Binder mutations against a DinB superfamily protein

The target is a protein of the DinB superfamily. Its binding site consists largely of loops, with additional residues from helix and strand.

Target sequence: MTWTAPEFEPIPTPRVGDERIQLVGLLQTSRRCLLHKCSGLTAEQLATRAVPPSDLSLLGLIRHCADVERHWFRRRFLGEWATLPLLYEDGAGGKQSFTAVDPARAADDHATLVAEWAAVDEALAGRGPDDGYHDRNLGEVSLRWVYHHVVTEYQRHCGHADLLRERIDGVVGL

The starting design is a helical minibinder of 64 residues: PSEEYRELAEALAKYLYRKVFAGADAEIVDAYQFVYDAYFFPEPFTPEEFAAVVDDTIELLERR

The predicted pose of the binder on its target:
């Protein structure tokens, strides 16, 4: 049986509720946006650099977004710099997620992103938008800001995913 | 920032990352955060500030 990416249906953003509800919901919508575009594709399709000369691939985006969440929520916001390594990067990159893509690892990389979602959700349980940390380079930073930064990363990459998916098999739309 | 300084920052970030997970002290962890962010998110830094991050980090490592 050939592995294909699990189906993920899009979900709407919350239109009501306090700010925490809306930020958490924006993150969930953004996460599912990315994996929705991966739904049903083979490992080889996910690994395809379908928009040359870019090295972007859907599998590369899966890998990249796992490290985006890990880095911003767990390493930076929660201060786990010394205990929590990056998944795919060697400490200075941002490119190894894309350049080291391997279709043989697609199922593992997909499952790793989903596991990172769960780890982030658990780690942020009970935290609110006004909670903050001191960032070495950015100064005082709120969880509100971190949520918006990560959502922005996802949504930019969902735009990339739209074009990648269209080139792979002609599927368009959100 | 100059290509030379960007290459130095990259090399320092990789070196410091390895030191962090080999059990480095708080000073090395702080230096890693400083260099990693300057290299990875240079937008808030002028070229002079970027160069200073690199130079200060090298000086720190030479003192140790």
């Amino acid at each position: 049986m050939t592995w294909t990416a699990p189906e993920f249906e899009p979900i709407p953003t919350p239109r009501v509720g306090d700010e925490r509800i809306q930020l958490v919901g924006l993150l969930q919508t953004s996460r599912r946006c990315l994996l929705h575009k991966c739904s049903g594709l083979t490992a080889e399709q996910l690994a395809t650099r379908a928009v040359p000369p870019s090295d972007l691939s859907l599998l590369g985006l899966i890998r990249h977004c796992a490290d985006v969440e890990r880095h911003w929520f767990r390493r930076r916001f929660l201060g786990e710099w010394a205990t929590l390594p990056l998944l795919y990067e060697d400490g200075a990159g941002g490119k190894q997620s894309f350049t080291a893509v391997d279709p043989a690892r697609a199922a593992d990389d997909h499952a790793t992103l989903v596991a990172e979602w769960a780890a982030v959700d658990e780690a942020l349980a009970g935290r609110g938008p006004d909670d903050g940390y001191h960032d070495r380079n950015l100064g005082e930073v709120s969880l509100r800001w971190v949520y918006h930064h990560v959502v922005t990363e996802y949504q930019r990459h969902c735009g990339h995913a739209d074009l990648l998916r269209e080139r792979i098999d002609g599927v368009v739309g959100l | 920032p100059s290509e030379e300084y960007r290459e130095l920052a990259e090399a320092l970030a990789k070196y410091l990352y390895r030191k962090v997970f080999a059990g480095a002290d708080a000073e090395i962890v702080d230096a890693y955060q400083f260099v990693y962010d300057a290299y990875f998110f240079p937008e808030p830094f002028t070229p002079e500030e970027f160069a200073a991050v690199v130079d200060d980090t090298i000086e720190l490592l030479e003192r140790r």

All structures and changes in binding described here come from computation rather than measurement.

1. Q: In the computational model, does Y32L tighten or loosen the complex? A: It loosens it greatly. In the binder's second helix, Y32 lies against target W81 and hydrogen-bonds to target R75 and the backbone of target G91. Leucine has neither the ring nor the hydroxyl, which may be why the variant cannot be placed reliably on the target. Y32 stays.

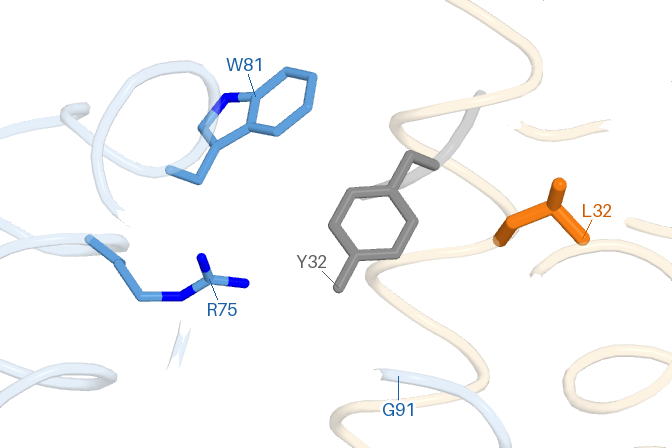
Y32L, with the old side chain in gray, the new one in orange, and target R75, W81 and G91 in blue. Here and below, any dashes link polar atoms that lie close in one sampled model; the text follows the consensus of the predictions, so the two can differ.

2. Q: Weaker or stronger in the prediction: the binder with P44W? A: Stronger. P44, in a binder loop, has no lasting contact with the target, whereas tryptophan reaches target W72, R76, N137 and L138. Other contacts shift, and the hydrogen bonds from binder Y32 to target G91 and from the binder's F34 backbone to target N137 disappear. The surface covered by the broad ring probably outweighs those losses. P44W is carried forward.

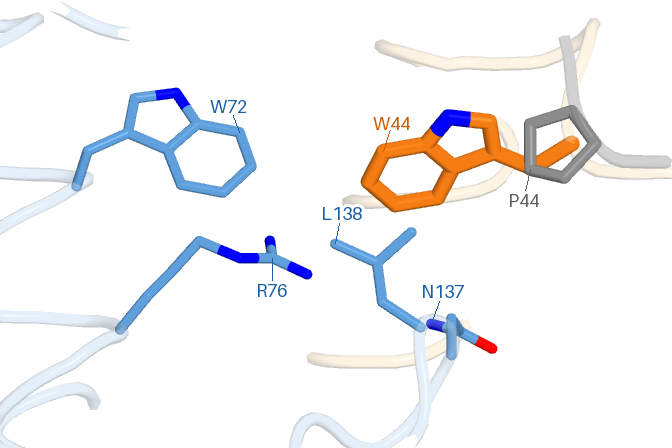
P44W beside target W72, R76, N137 and L138.

3. Q: Which direction does predicted binding move with Y39L? A: Nowhere; it stays about level with the best design so far. Either side chain at this second-helix position touches target A92 and G93, suggesting that the ring is dispensable. Among other small shifts, binder Y32 trades its hydrogen bond to target R75 for one to target G91. Y39 is retained.

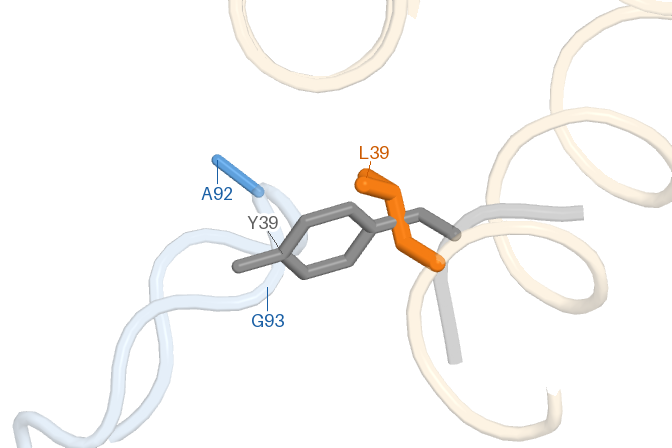
Y39L with target A92 and G93.

4. Q: How does Y32T alter modelled recognition of the target? A: Recognition worsens sharply. Tyrosine contacts target W81 and hydrogen-bonds to target R75, but with threonine no dependable bound arrangement emerges. Threonine's hydroxyl sits close to the backbone, presumably too far away to stand in for tyrosine's. The mutation is dropped.

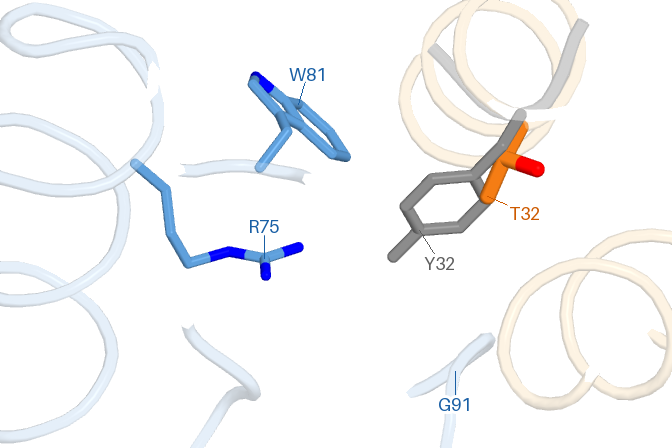
Y32T with target R75, W81 and G91.

5. Q: Is the D37G variant predicted to bind more strongly? A: No, it appears to bind far more weakly. D37, in the binder's second helix, forms a salt bridge with target R76 and a hydrogen bond with target N137, despite the like charge of target D135 nearby. With glycine, the binder's placement becomes uncertain. Losing those bonds is a likely cause, and glycine may also destabilise the helix. D37 stays.

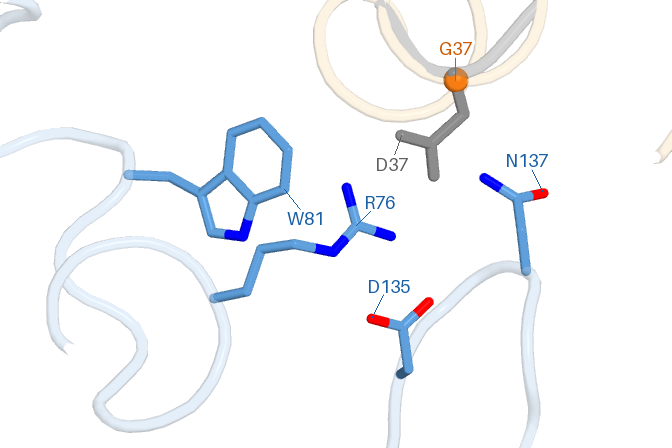
D37G, laid onto the earlier design's pose, with target R76, W81, D135 and N137.

6. Q: Judge the K14R variant: does computed binding drop? A: No, it holds steady. From the binder's first helix, both lysine and arginine touch target D90 and A92 and form a salt bridge with the aspartate. One long, positive side chain seems as serviceable as the other. K14 remains.

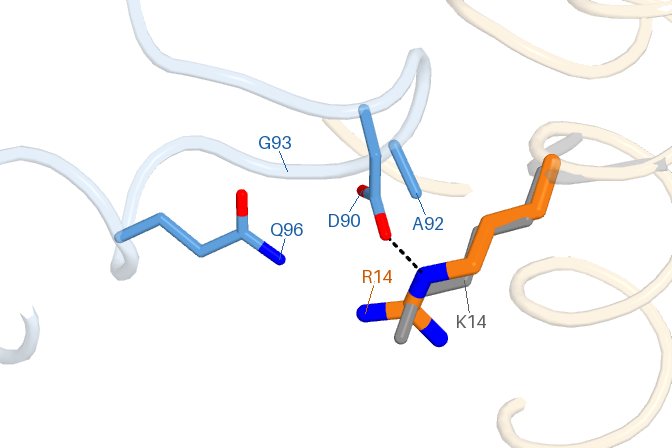
K14R near target D90, A92, G93 and Q96.

7. Q: Does F21A tighten or loosen the modelled complex? A: It loosens it. F21, in the binder's first helix, rests along the target loop at A82, T83, L84 and P85. Alanine holds none of these contacts, probably because a methyl group cannot span the gap that the ring fills. F21 is kept.

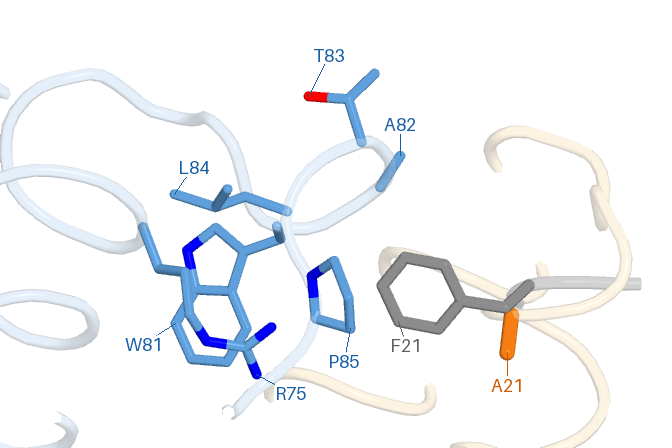
F21A with target R75, W81, A82, T83, L84 and P85.

8. Q: Is binding expected to be weaker or stronger with F34D? A: Stronger. F34, in the binder's second helix, simply leans against target R136 and N137. Aspartate makes a salt bridge with the first and a hydrogen bond with the second, so a carboxylate seems to suit this polar patch better than a hydrophobic ring. F34D joins P44W in the best design so far.

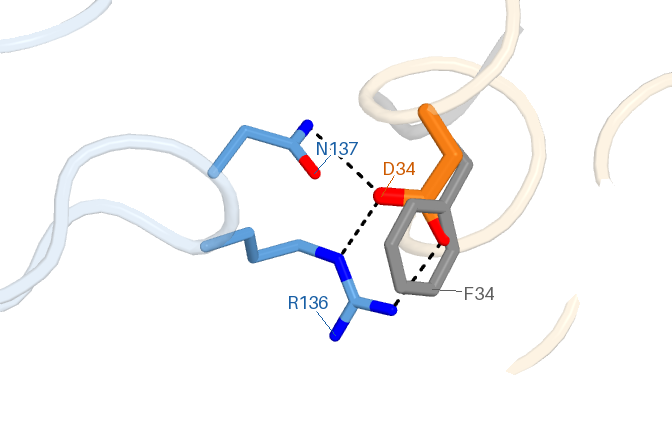
F34D beside target R136 and N137.

9. Q: Which way does computed binding move with F40V? A: Upward. F40, late in the binder's second helix, touches target A92, G93 and G94. Valine touches only target G93, while binder Y36 gains contact with target A92 and G93. The smaller side chain may let this target loop settle more comfortably against the helix. F40V is carried forward too.

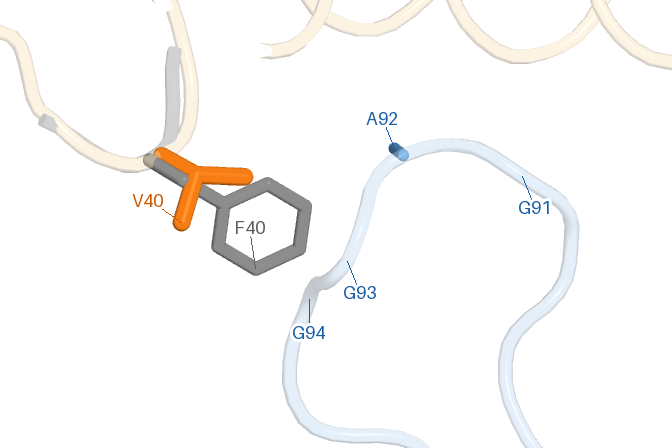
F40V with target G91, A92, G93 and G94.

10. Q: How does F21E change predicted recognition of the target? A: Recognition worsens. Where the binder's phenylalanine covers target A82 through P85, glutamate only grazes target P85. As with alanine, the loss of the ring's packing is the likely cost. F21 stays.

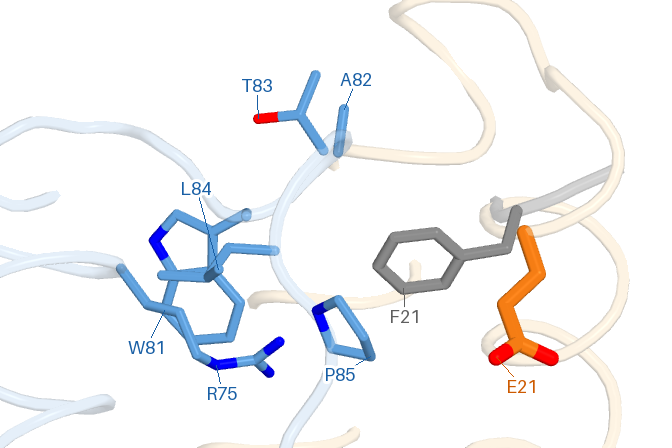
F21E with target R75, W81, A82, T83, L84 and P85.

11. Q: Is the F41Y variant predicted to bind more strongly? A: No, it appears comparable. In the loop after the binder's second helix, either ring sits against target W72. Tyrosine adds a hydrogen bond to that residue, perhaps worth little more than the bonds to water it replaces. F41 is retained.

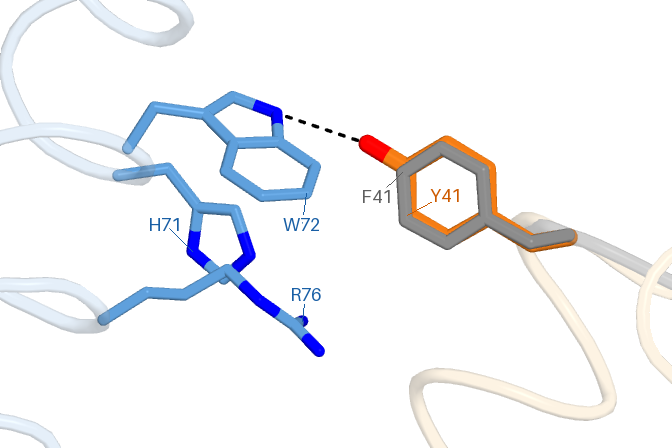
F41Y near target H71, W72 and R76.

12. Q: Judge the V40M variant: does modelled binding drop? A: No, it holds about steady. Methionine touches target G93 as valine does. Binder Y39 gains a hydrogen bond to target K95 while binder Y36 loses contact with target G93, changes that may offset each other. V40 remains.

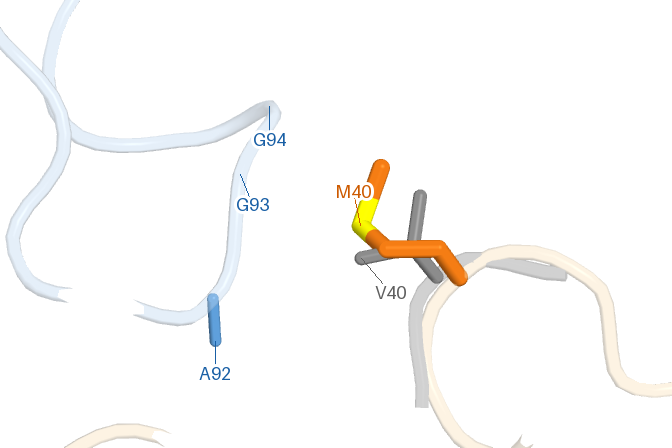
V40M with target A92, G93 and G94.

13. Q: In the model, does E62K tighten or loosen the complex? A: Neither; binding is essentially unchanged. This position in the binder's third helix makes no persistent target contact with either side chain, which probably explains why reversing its charge matters so little. E62 stays.

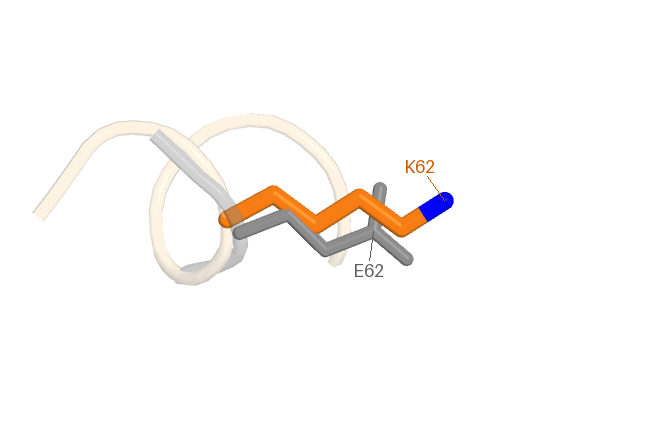
E62K, with no target residue close enough to be drawn.

14. Q: Weaker or stronger, as computed: the binder with R6Y? A: Neither. Early in the binder's first helix, neither arginine nor tyrosine engages the target consistently, so the new ring apparently has nothing to grip. R6 is kept.

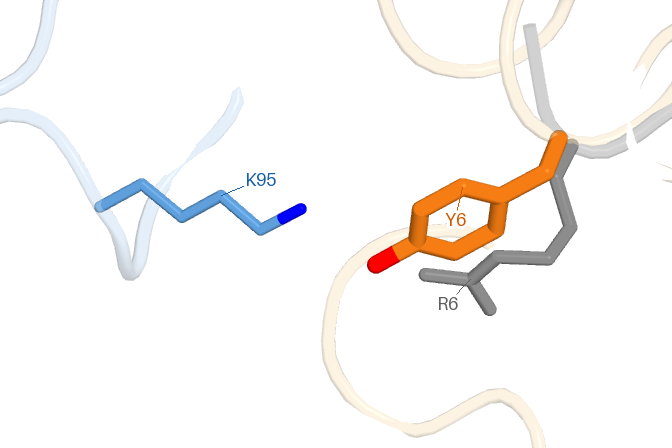
R6Y with target K95.

15. Q: Which direction does predicted binding take with K14M? A: It stays roughly flat. Methionine still lies against target D90, but gives up lysine's salt bridge to it and the contact with target A92. Together with the arginine result, this suggests that the charge pair contributes little. K14 remains.

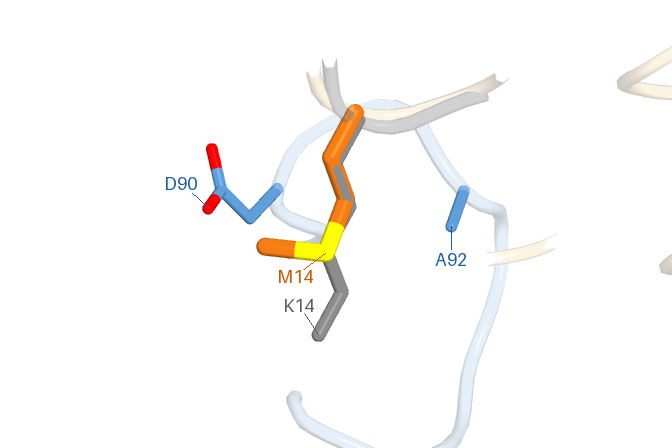
K14M beside target D90 and A92.

16. Q: How does D30W alter recognition in the model? A: Recognition is about the same. D30, in the binder's second helix, touches target R136 and forms a salt bridge with it. Tryptophan keeps the contact without the charge. Its broad ring may compensate, or the bridge from binder D34 to the same arginine may suffice. D30 stays.

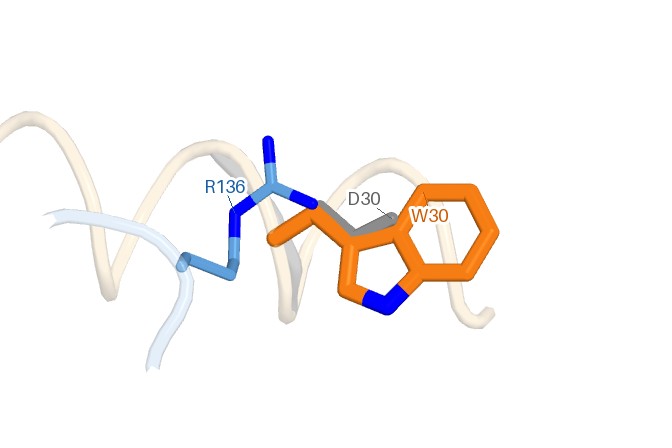
D30W beside target R136.

17. Q: Is the Y32I variant expected to bind more strongly? A: No, it appears to bind much more weakly. In the best design so far, Y32 meets target W81 and hydrogen-bonds to both target R75 and the target G91 backbone. Isoleucine yields no trustworthy model of the complex. As with leucine and threonine, the likely problem is the absence of a hydroxyl-tipped ring. Y32 is retained.

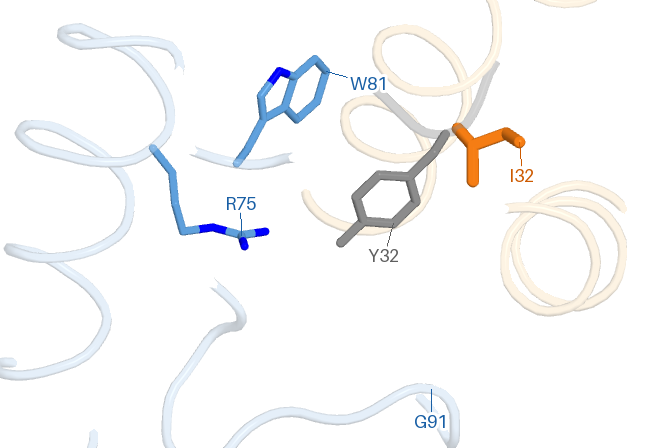
Y32I with target R75, W81 and G91.

The best design overall carries F34D, F40V and P44W. Its interface is modelled with confidence, and it is predicted to bind far better than the starting design.

Final sequence: PSEEYRELAEALAKYLYRKVFAGADAEIVDAYQDVYDAYVFPEWFTPEEFAAVVDDTIELLERR

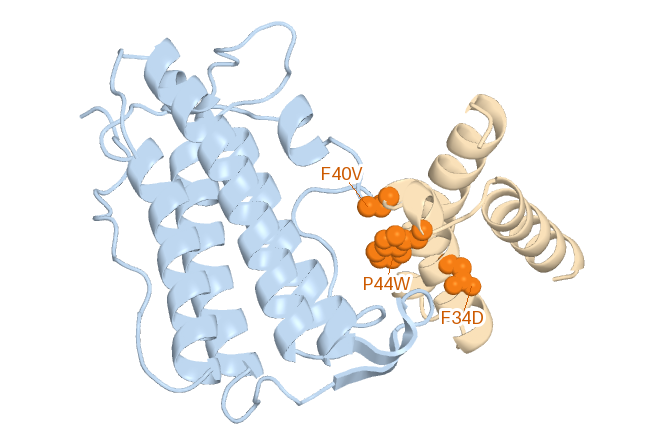
The final complex, with the target in pale blue, the binder in pale orange, and the side chains from F34D, F40V and P44W as orange spheres.

The predictions favor a binder anchored by tyrosine at 32, against target R75, W81 and G91, and aspartate at 37, paired with target R76 and N137. They also favor phenylalanine at 21 along target A82 to P85, aspartate at 34 facing target R136 and N137, and tryptophan at 44 against target W72, R76, N137 and L138. At binder position 40, beside the target's glycine-rich loop, valine does better than phenylalanine, and methionine is comparable to valine.

Binder positions 14, 30, 39 and 41 touch the target but tolerate the substitutions tried, as do 6 and 62 outside the interface. The changes to avoid, by these predictions, are chiefly leucine, isoleucine or threonine at 32 and glycine at 37, followed by alanine or glutamate at 21.